Reshaping a nanobody against a cyanobacterial acetyltransferase

The target is a putative acetyltransferase from Cyanophyceae, and the sequence used here may be a single domain of it. The binder is a nanobody of 112 residues.

Target sequence: MTKPQWATLSTEFIAQARQHLHYQAFVAEVAGTIVGSAGGQRFDGLYPWIFSYSDRQYGYIWGIYVEPDYRHRGIATRLTQLTVEHLRGIGCTRVVLNAAPKARPLYQRLGFIDSNLMQLDLNETKLP

Starting nanobody: EVQLVESGGGLVQAGGSLRLSCVASGIIDDDHTMAWYRQPPGNERDWVATILGDVLFYADSVKGRFTVSRDNAKNTLYLQMNSLEPEDTATYYCWDYNREIWGQGTLVTVSS

Predicted starting complex, target first:
């Protein structure tokens, strides 16, 4: 074993996302210290091609984080808005994200609504 | 009504620096959210940086190289651009979120 393969794969993923999926990261600073971040990109894998390209252009937001001491100052809201503005600007017509339960009110105030996505954990599930 | 006028663009070699200015004809204070956007040739506008009070927001591609700041007494927004790369070649625009107005843009060309 020479070097972490996952670090190389992560770097390659980000480079590919920037080039092909218009990945953009956003950071918030206060007095030179990074206190929050978010990321967004085009997302082609949510639906079969017939629903994704012919009818809808999806964007995905991931990695929204704000340091505890800087929460409740509107930073997460602004990071989300910046990410949405980016995705709109590259032609997305819808934006999706996975919301932690405690973060749902923030997204609801910005106009996000629940979707009909469901998940099944294949490692723990017994089918009838 | 209020106008935003950018200046400071030009031709610079990779690794160089430029400072852009955006002068507003009206008040831009700590309650105004101001931003820099850029439009590379043949592409859509991309967000670069935003300032709201003492909170600075940056696109990851410019973090550590670009610094946004404002001088409220001069109603001026600045973008200090260091370690410029050819990918930074674009027309740079000032945006006032509160008034929803754009400046006219200033061209930055970074040669390799």
């Amino acid at each position: 074993m020479t070097k972490p393969q996952w670090a190389t794969l992560s770097t390659e993923f980000i480079a590919q996302a920037r080039q092909h999926l218009h990945y953009q990261a956003f950071v918030a600073e206060v007095a030179g210290t990074i206190v929050g971040s978010a990321g967004g990109q085009r997302f082609d894998g949510l639906y079969p091609w017939i629903f994704s390209y012919s009818d809808r252009q999806y964007g995905y937001i991931w990695g929204i984080y704000v340091e505890p001491d800087y929460r409740h100052r509107g930073i997460a809201t602004r990071l989300t808005q910046l990410t949405v503005e980016h995705l709109r600007g590259i032609g997305c017509t819808r934006v999706v994200l996975n919301a932690a339960p405690k973060a749902r009110p923030l997204y609801q105030r910005l106009g996000f609504i629940d979707s009909n996505l469901m998940q099944l954990d294949l490692n723990e599930t017994k089918l009838p | 009504e209020v106008q935003l006028v950018e200046s400071g663009g030009g031709l610079v070699q990779a690794g160089g620096s430029l400072r852009l200015s955006c002068v507003a004809s009206g008040i831009i204070d700590d309650d105004h959210t101001m931003a820099w956007y850029r439009q590379p040739p043949g592409n859509e506008r991309d967000w670069v940086a935003t300032i709201l009070g003492d909170v600075l927001f940056y696109a990851d591609s410019v973090k550590g190289r670009f610094t946004v700041s404002r001088d409220n007494a001069k109603n001026t927004l600045y973008l200090q651009m260091n370690s410029l790369e050819p990918e930074d070649t674009a027309t740079y625009y000032c945006w006032d979120y509160n008034r929803e107005i754009w400046g006219q843009g200033t061209l930055v060309t970074v040669s390799s």

The site combines a strand running from the target's Gln24 to Val30 with a neighbouring helix that bears Ile75, Arg78, Leu79, Leu82 and Glu85. The starting nanobody lays its CDR2 alongside the strand, with further contacts from its framework and CDR3. Residues are numbered sequentially along each chain, not by an antibody scheme.

All structures and binding effects described here come from computation, not from experiment. Each mutant is compared with the parent sequence, meaning the best design up to that point.

The first mutant has asparagine in place of Thr50 and tyrosine in place of Phe57, both in CDR2. Thr50 only grazes the target's Leu82, while Phe57 rests against its Ala28, Arg78, Leu79 and Leu82. The pair is predicted to improve binding greatly and becomes the parent sequence. Tyr57 keeps the same neighbours, and Asn50 brushes Arg78 and Leu82. A ring with a polar tip plausibly suits a hydrophobic patch bordered by arginine, but the contacts change too little to explain the gain or credit either substitution.

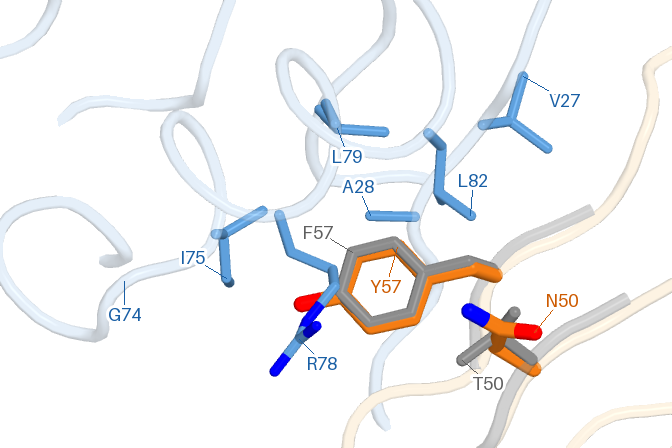
Tyrosine in place of Phe57 and asparagine in place of Thr50, with old side chains gray, new ones orange, and target residues such as Ala28, Arg78 and Leu82 blue. Here and below, any dashes link polar atoms that lie close in one sampled model; the text follows the consensus of the predictions, so the two can differ.

Next come leucine in place of Tyr57 and methionine in place of Tyr58. Tyr57 covers the patch between strand and helix, while Tyr58 makes a backbone hydrogen bond with the target's Val27 and leans on its Glu29. This mutant is predicted to impair binding severely and is dropped. It has no reliable modelled position on the target. Leucine may be too small to replace the ring at 57, though either substitution could be responsible.

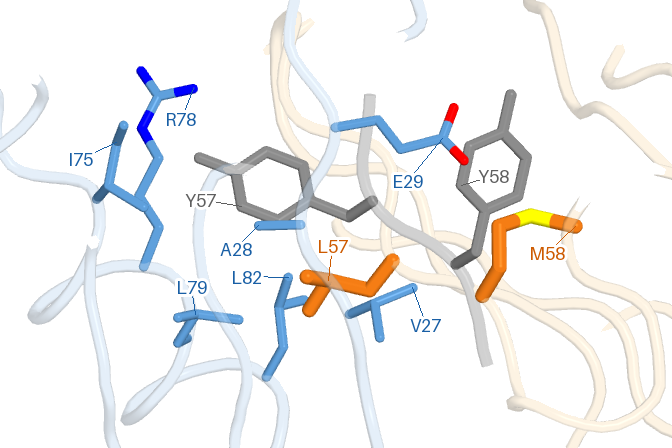
Leucine at 57 and methionine at 58, near the target's Val27, Glu29 and Leu79.

Leucine in place of Tyr57 is then paired with glutamine in place of Asp54, a CDR2 residue that forms a salt bridge with the target's Arg73. Again the substitutions are predicted to impair binding heavily, and no trustworthy complex emerges. Glutamine removes the bridging charge, but the recurrence of Leu57 also casts suspicion on losing the ring.

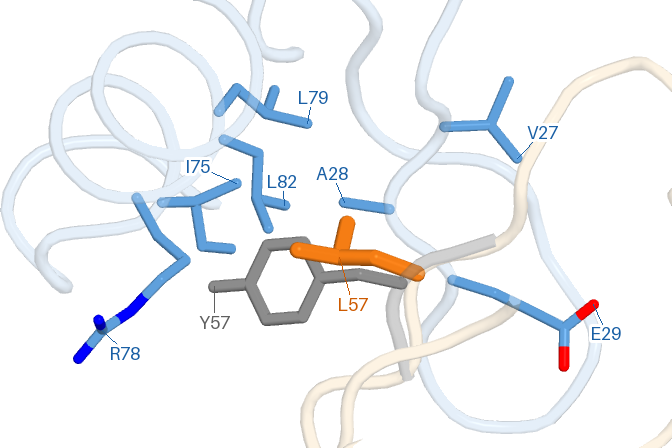
Leucine at 57, overlaid on the parent's pose beside the target's Ala28, Leu79 and Leu82.

Another mutant carries valine in place of Thr33 in CDR1 and glutamate in place of Val55 in CDR2. Thr33 lightly touches the target's Arg78, and Val55 nestles against its Val30 and Ile75. Together they are predicted to impair binding sharply, leaving the nanobody's placement uncertain. The likelier cause is Glu55, since a charge pressed against hydrophobic side chains gives up water without gaining a partner.

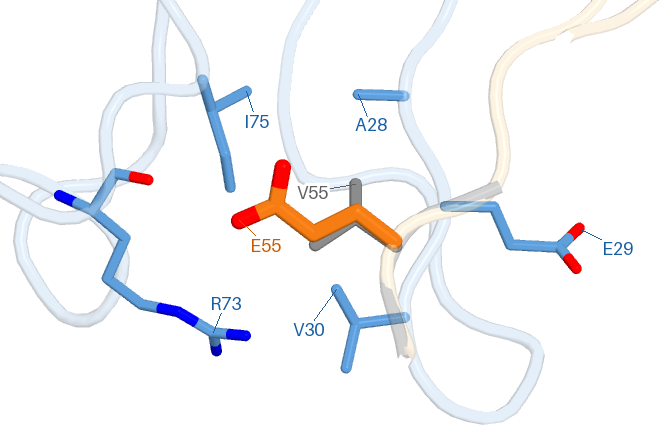
Glutamate at 55, overlaid on the parent's pose near the target's Val30 and Ile75.

Glycine in place of Asp54 comes with phenylalanine in place of Leu56. Asp54 pairs with the target's Arg73, and Leu56 bonds backbone to backbone with its Glu29. This combination is predicted to impair binding greatly, again without a dependable arrangement. Glycine removes the salt bridge and may loosen the loop, although the bulkier Phe56 cannot be excluded.

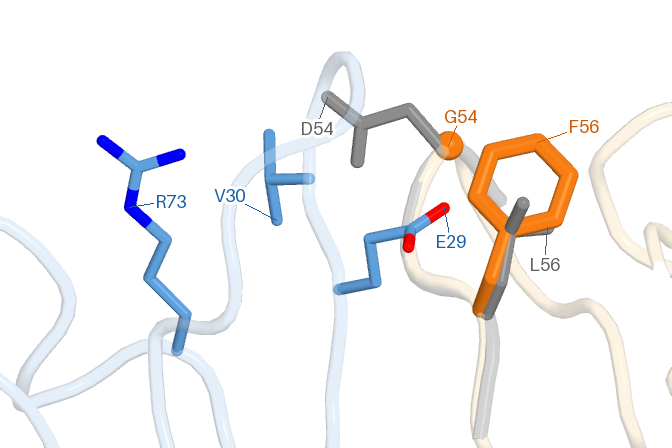
Glycine at 54 and phenylalanine at 56, with the target's Glu29, Val30 and Arg73.

The following mutant has asparagine in place of the nanobody's Asp29 and tyrosine in place of Asn50. Asp29, in CDR1, makes no lasting contact, and Asn50 skims the target's Arg78 and Leu82. The pair is predicted to improve binding, and both substitutions enter the parent sequence. Tyr50 settles against Leu82, while Asn29 stays out of contact. In the framework, Tyr37 now hydrogen bonds to the target's Glu85 and Asp46 to its His86, although Tyr58 loses its contact with Glu29. Better coverage of the helix by a larger side chain is the probable reason, but Tyr50 is not tested alone.

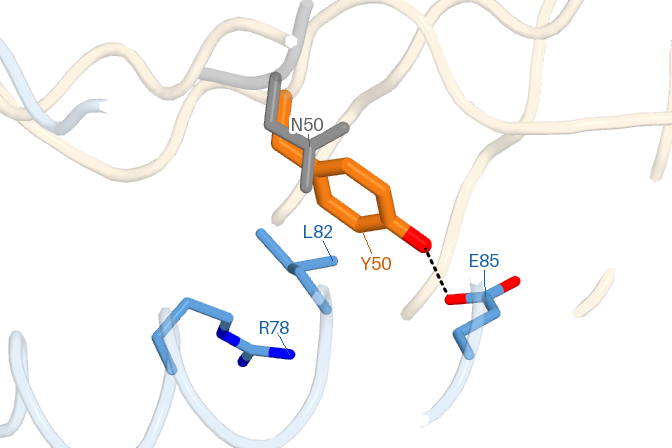
Tyrosine in place of Asn50, beside the target's Arg78, Leu82 and Glu85.

A single substitution puts glutamate in place of Leu52, a CDR2 residue with no persistent target contact. It is predicted to improve binding and is carried forward. Glu52 forms a salt bridge with the target's Arg78, and the nanobody's Tyr97 now lies against that arginine and hydrogen bonds to it. The gain likely comes from turning an idle hydrophobic side chain into a partner for a nearby positive charge.

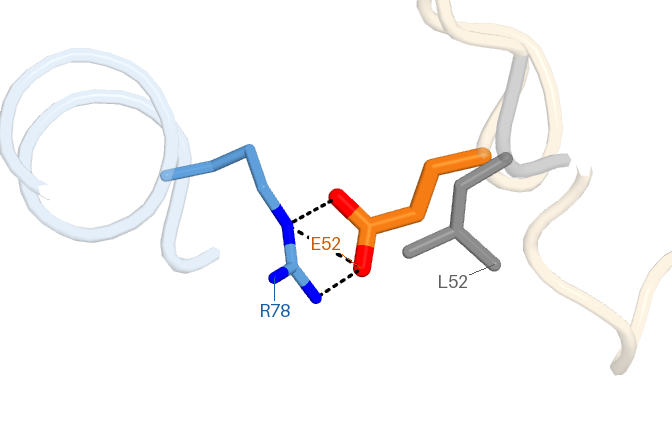
Glutamate in place of Leu52, with the target's Arg78.

Arginine in place of Tyr50 is combined with alanine in place of Tyr97 in CDR3. These tyrosines contact the target's Leu82 and Arg78, respectively. Predicted binding stays about the same, so the parent sequence stands. Ala97 loses touch with the target, while Arg50 lies against Leu82 and Arg78, bringing two positive charges close. Arginine's long hydrocarbon stem may supply enough packing to make that tolerable.

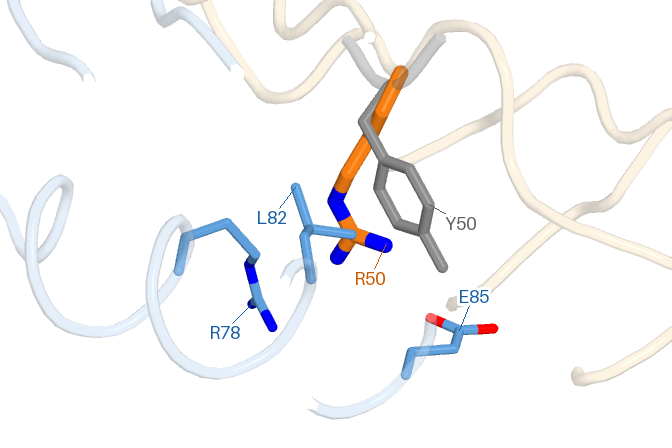
Arginine in place of Tyr50, near the target's Arg78, Leu82 and Glu85.

Methionine in place of Tyr58 now appears alone, at a position whose backbone bonds to the target's Val27. It is predicted to leave binding essentially unchanged and is not retained. Met58 keeps the backbone bond, which needs no particular side chain, while Tyr97 loses its hydrogen bond to Arg78. Although the parent sequence has since changed, this points to Leu57 as the trouble in the earlier pairing.

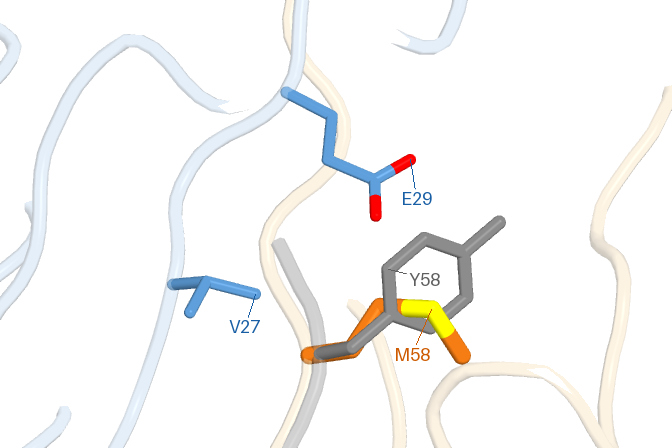
Methionine in place of Tyr58, beside the target's Val27 and Glu29.

With glutamate in place of Tyr97, the nanobody gives up a ring that touches and hydrogen bonds to the target's Arg78. No appreciable change in binding is predicted, and tyrosine stays. Glu97 makes a salt bridge with Arg78, which may add little because Glu52 already serves that charge.

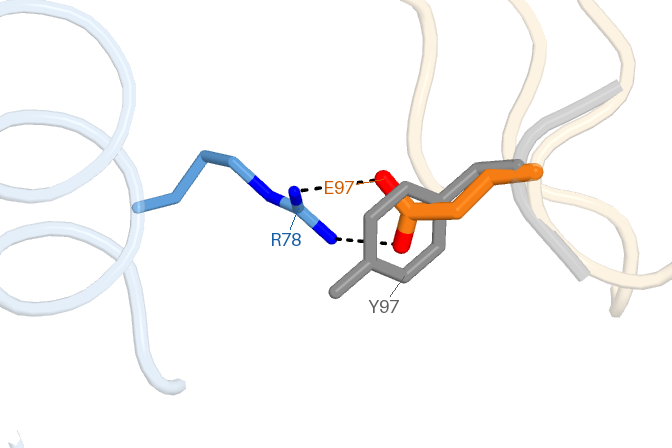
Glutamate in place of Tyr97, with the target's Arg78.

Glycine in place of Tyr97 removes the side chain that meets Arg78 altogether. Predicted binding again holds level, and the parent sequence is kept. Gly97 makes no regular contact, suggesting that the tyrosine's interactions contribute little. A hydrogen bond in a model need not be an important one.

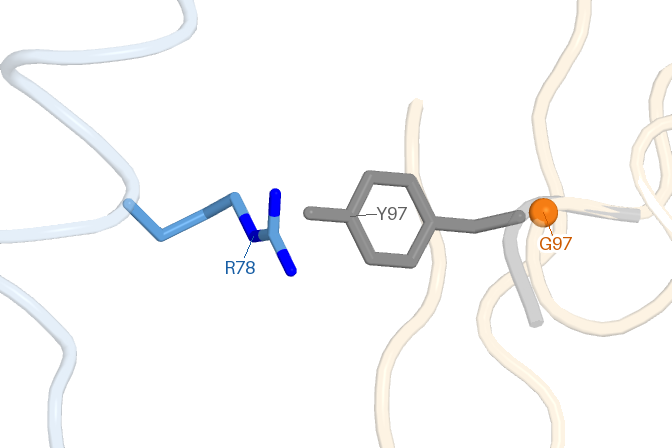
Glycine in place of Tyr97, near the target's Arg78.

The next mutant has phenylalanine in place of Leu56 and proline in place of Tyr58, whose backbones pair with the target's Glu29 and Val27, respectively. It is predicted to impair binding severely and is set aside. Phe56 keeps its backbone bond and rests on Glu29. Pro58 touches Val27 and Glu29 but loses the backbone bond, and the framework contacts from Tyr37 and Asp46 vanish. Proline has no amide hydrogen and probably disrupts the strand pairing, though Phe56 may share the blame.

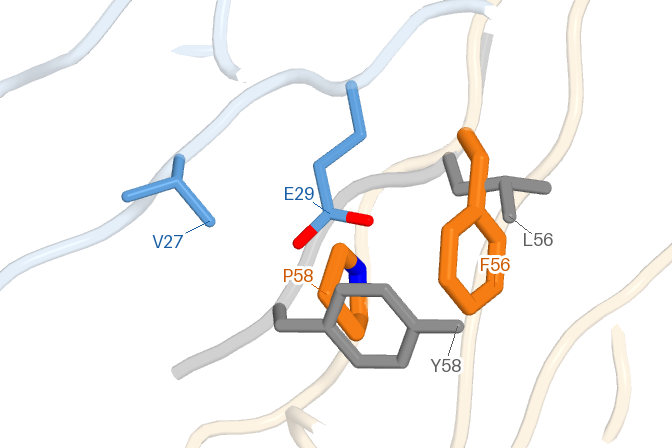
Phenylalanine at 56 and proline at 58, beside the target's Val27 and Glu29.

Asparagine in place of Tyr50 is joined by histidine in place of Tyr58. The former tyrosine covers the target's Leu82, and the latter pairs with its Val27. These substitutions are predicted to impair binding greatly. His58 keeps the backbone bond and even adds packing and a hydrogen bond to Glu29, but Asn50 hardly reaches the helix, and Tyr37 and Asp46 lose their contacts. Undoing the earlier enlargement at 50 likely explains part of the loss, although histidine's effect is not isolated.

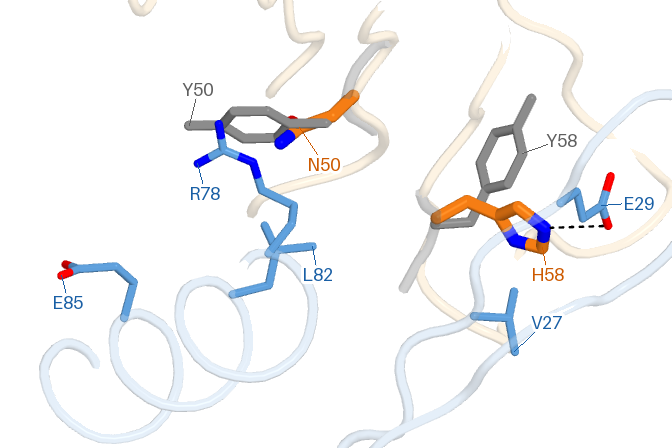
Asparagine at 50 and histidine at 58, with the target's Val27, Glu29 and Leu82.

Phenylalanine in place of Tyr50 accompanies valine in place of Tyr97, changing the residues that meet the target's Leu82 and Arg78. The predicted effect is negligible, and neither is adopted. Phe50 lies against both target residues, while Val97 makes no stable contact. Position 50 appears to need bulk more than a hydroxyl.

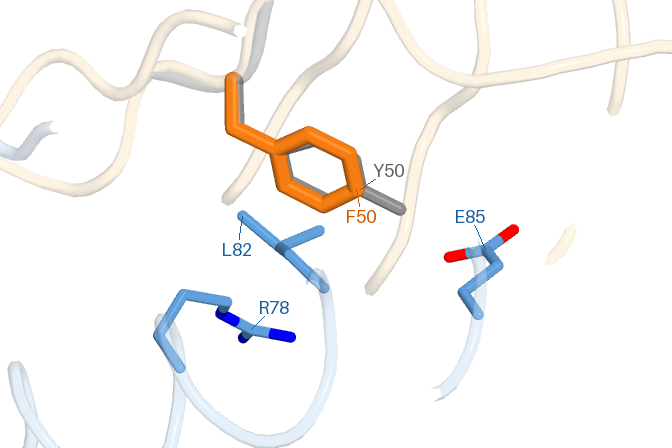
Phenylalanine in place of Tyr50, near the target's Arg78, Leu82 and Glu85.

Threonine in place of Tyr57 and leucine in place of Tyr58 alter the ring between strand and helix and the residue paired with the target's Val27. The mutant is predicted to impair binding drastically and cannot be placed with confidence. Since position 58 accepts methionine, the small threonine at 57 is the stronger suspect.

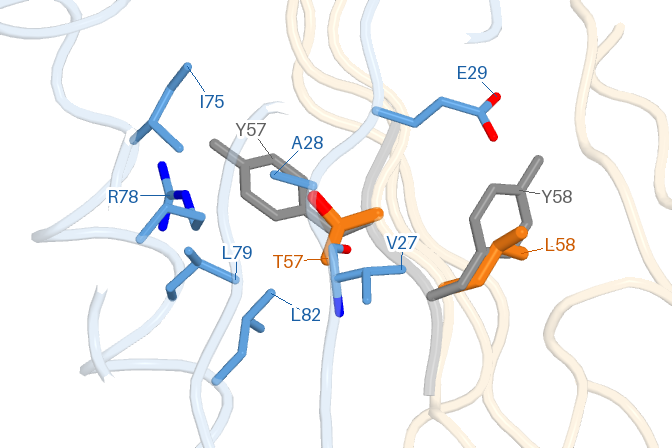
Threonine at 57 and leucine at 58, overlaid on the parent's pose near the target's Val27, Ala28 and Leu79.

Arginine in place of Tyr57, on its own, changes the side chain seated against the target's Ala28, Arg78, Leu79 and Leu82. It is predicted to impair binding greatly, and no credible complex results. Length alone evidently does not replace the ring, and a positive charge probably fits poorly between leucines and another arginine.

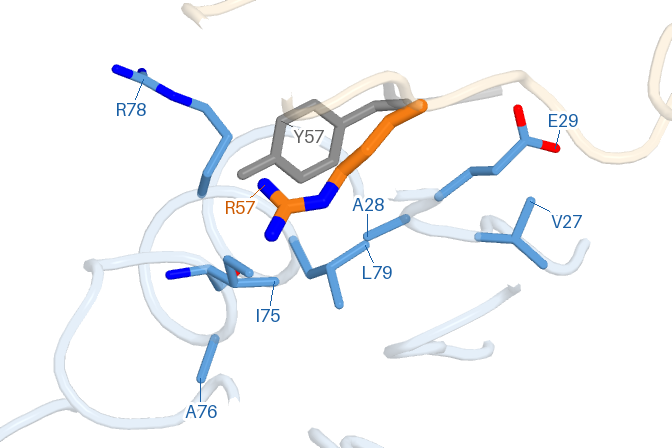
Arginine at 57, overlaid on the parent's pose beside the target's Ala28, Arg78 and Leu79.

The best design overall is the parent sequence established by Glu52, which also carries Asn29, Tyr50 and Tyr57. It is predicted to bind far better than the starting nanobody, with a confidently modelled interface.

Final nanobody: EVQLVESGGGLVQAGGSLRLSCVASGIINDDHTMAWYRQPPGNERDWVAYIEGDVLYYADSVKGRFTVSRDNAKNTLYLQMNSLEPEDTATYYCWDYNREIWGQGTLVTVSS

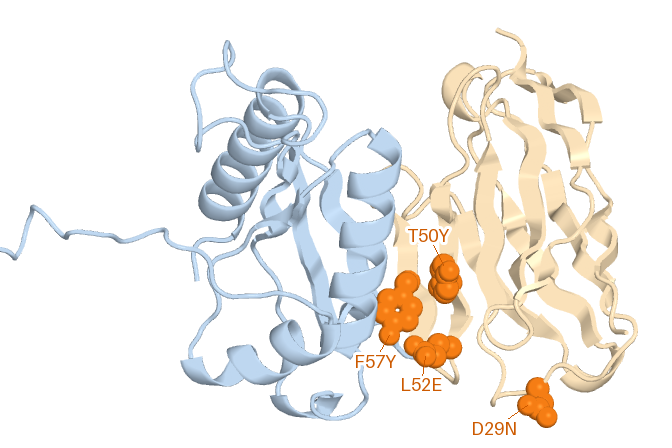
The whole final complex, with the target pale blue, the nanobody pale orange, and side chains that differ from the start as orange spheres.

Against this target, the predictions favor an aromatic ring at nanobody position 57, between the target's Ala28 and its helix, and a large side chain at 50 to cover Leu82. They favor glutamate at 52 for the target's Arg78 and, less certainly, keeping aspartate at 54 for Arg73 and a hydrophobic residue at 55 for Val30 and Ile75. Positions 56 and 58 should preserve backbone pairing with the target's strand. The modelled framework completes the interface, with Trp47 on the target's Phe26 and Leu82, Asp60 on Arg18 and Ala25, and Lys63 on Val27, Glu29 and Ile34, though these are never varied. Position 97 is permissive. The predictions argue against arginine or nonaromatic replacements at 57 and, on evidence from paired substitutions, against a charge at 55, proline at 58 or a small side chain at 50.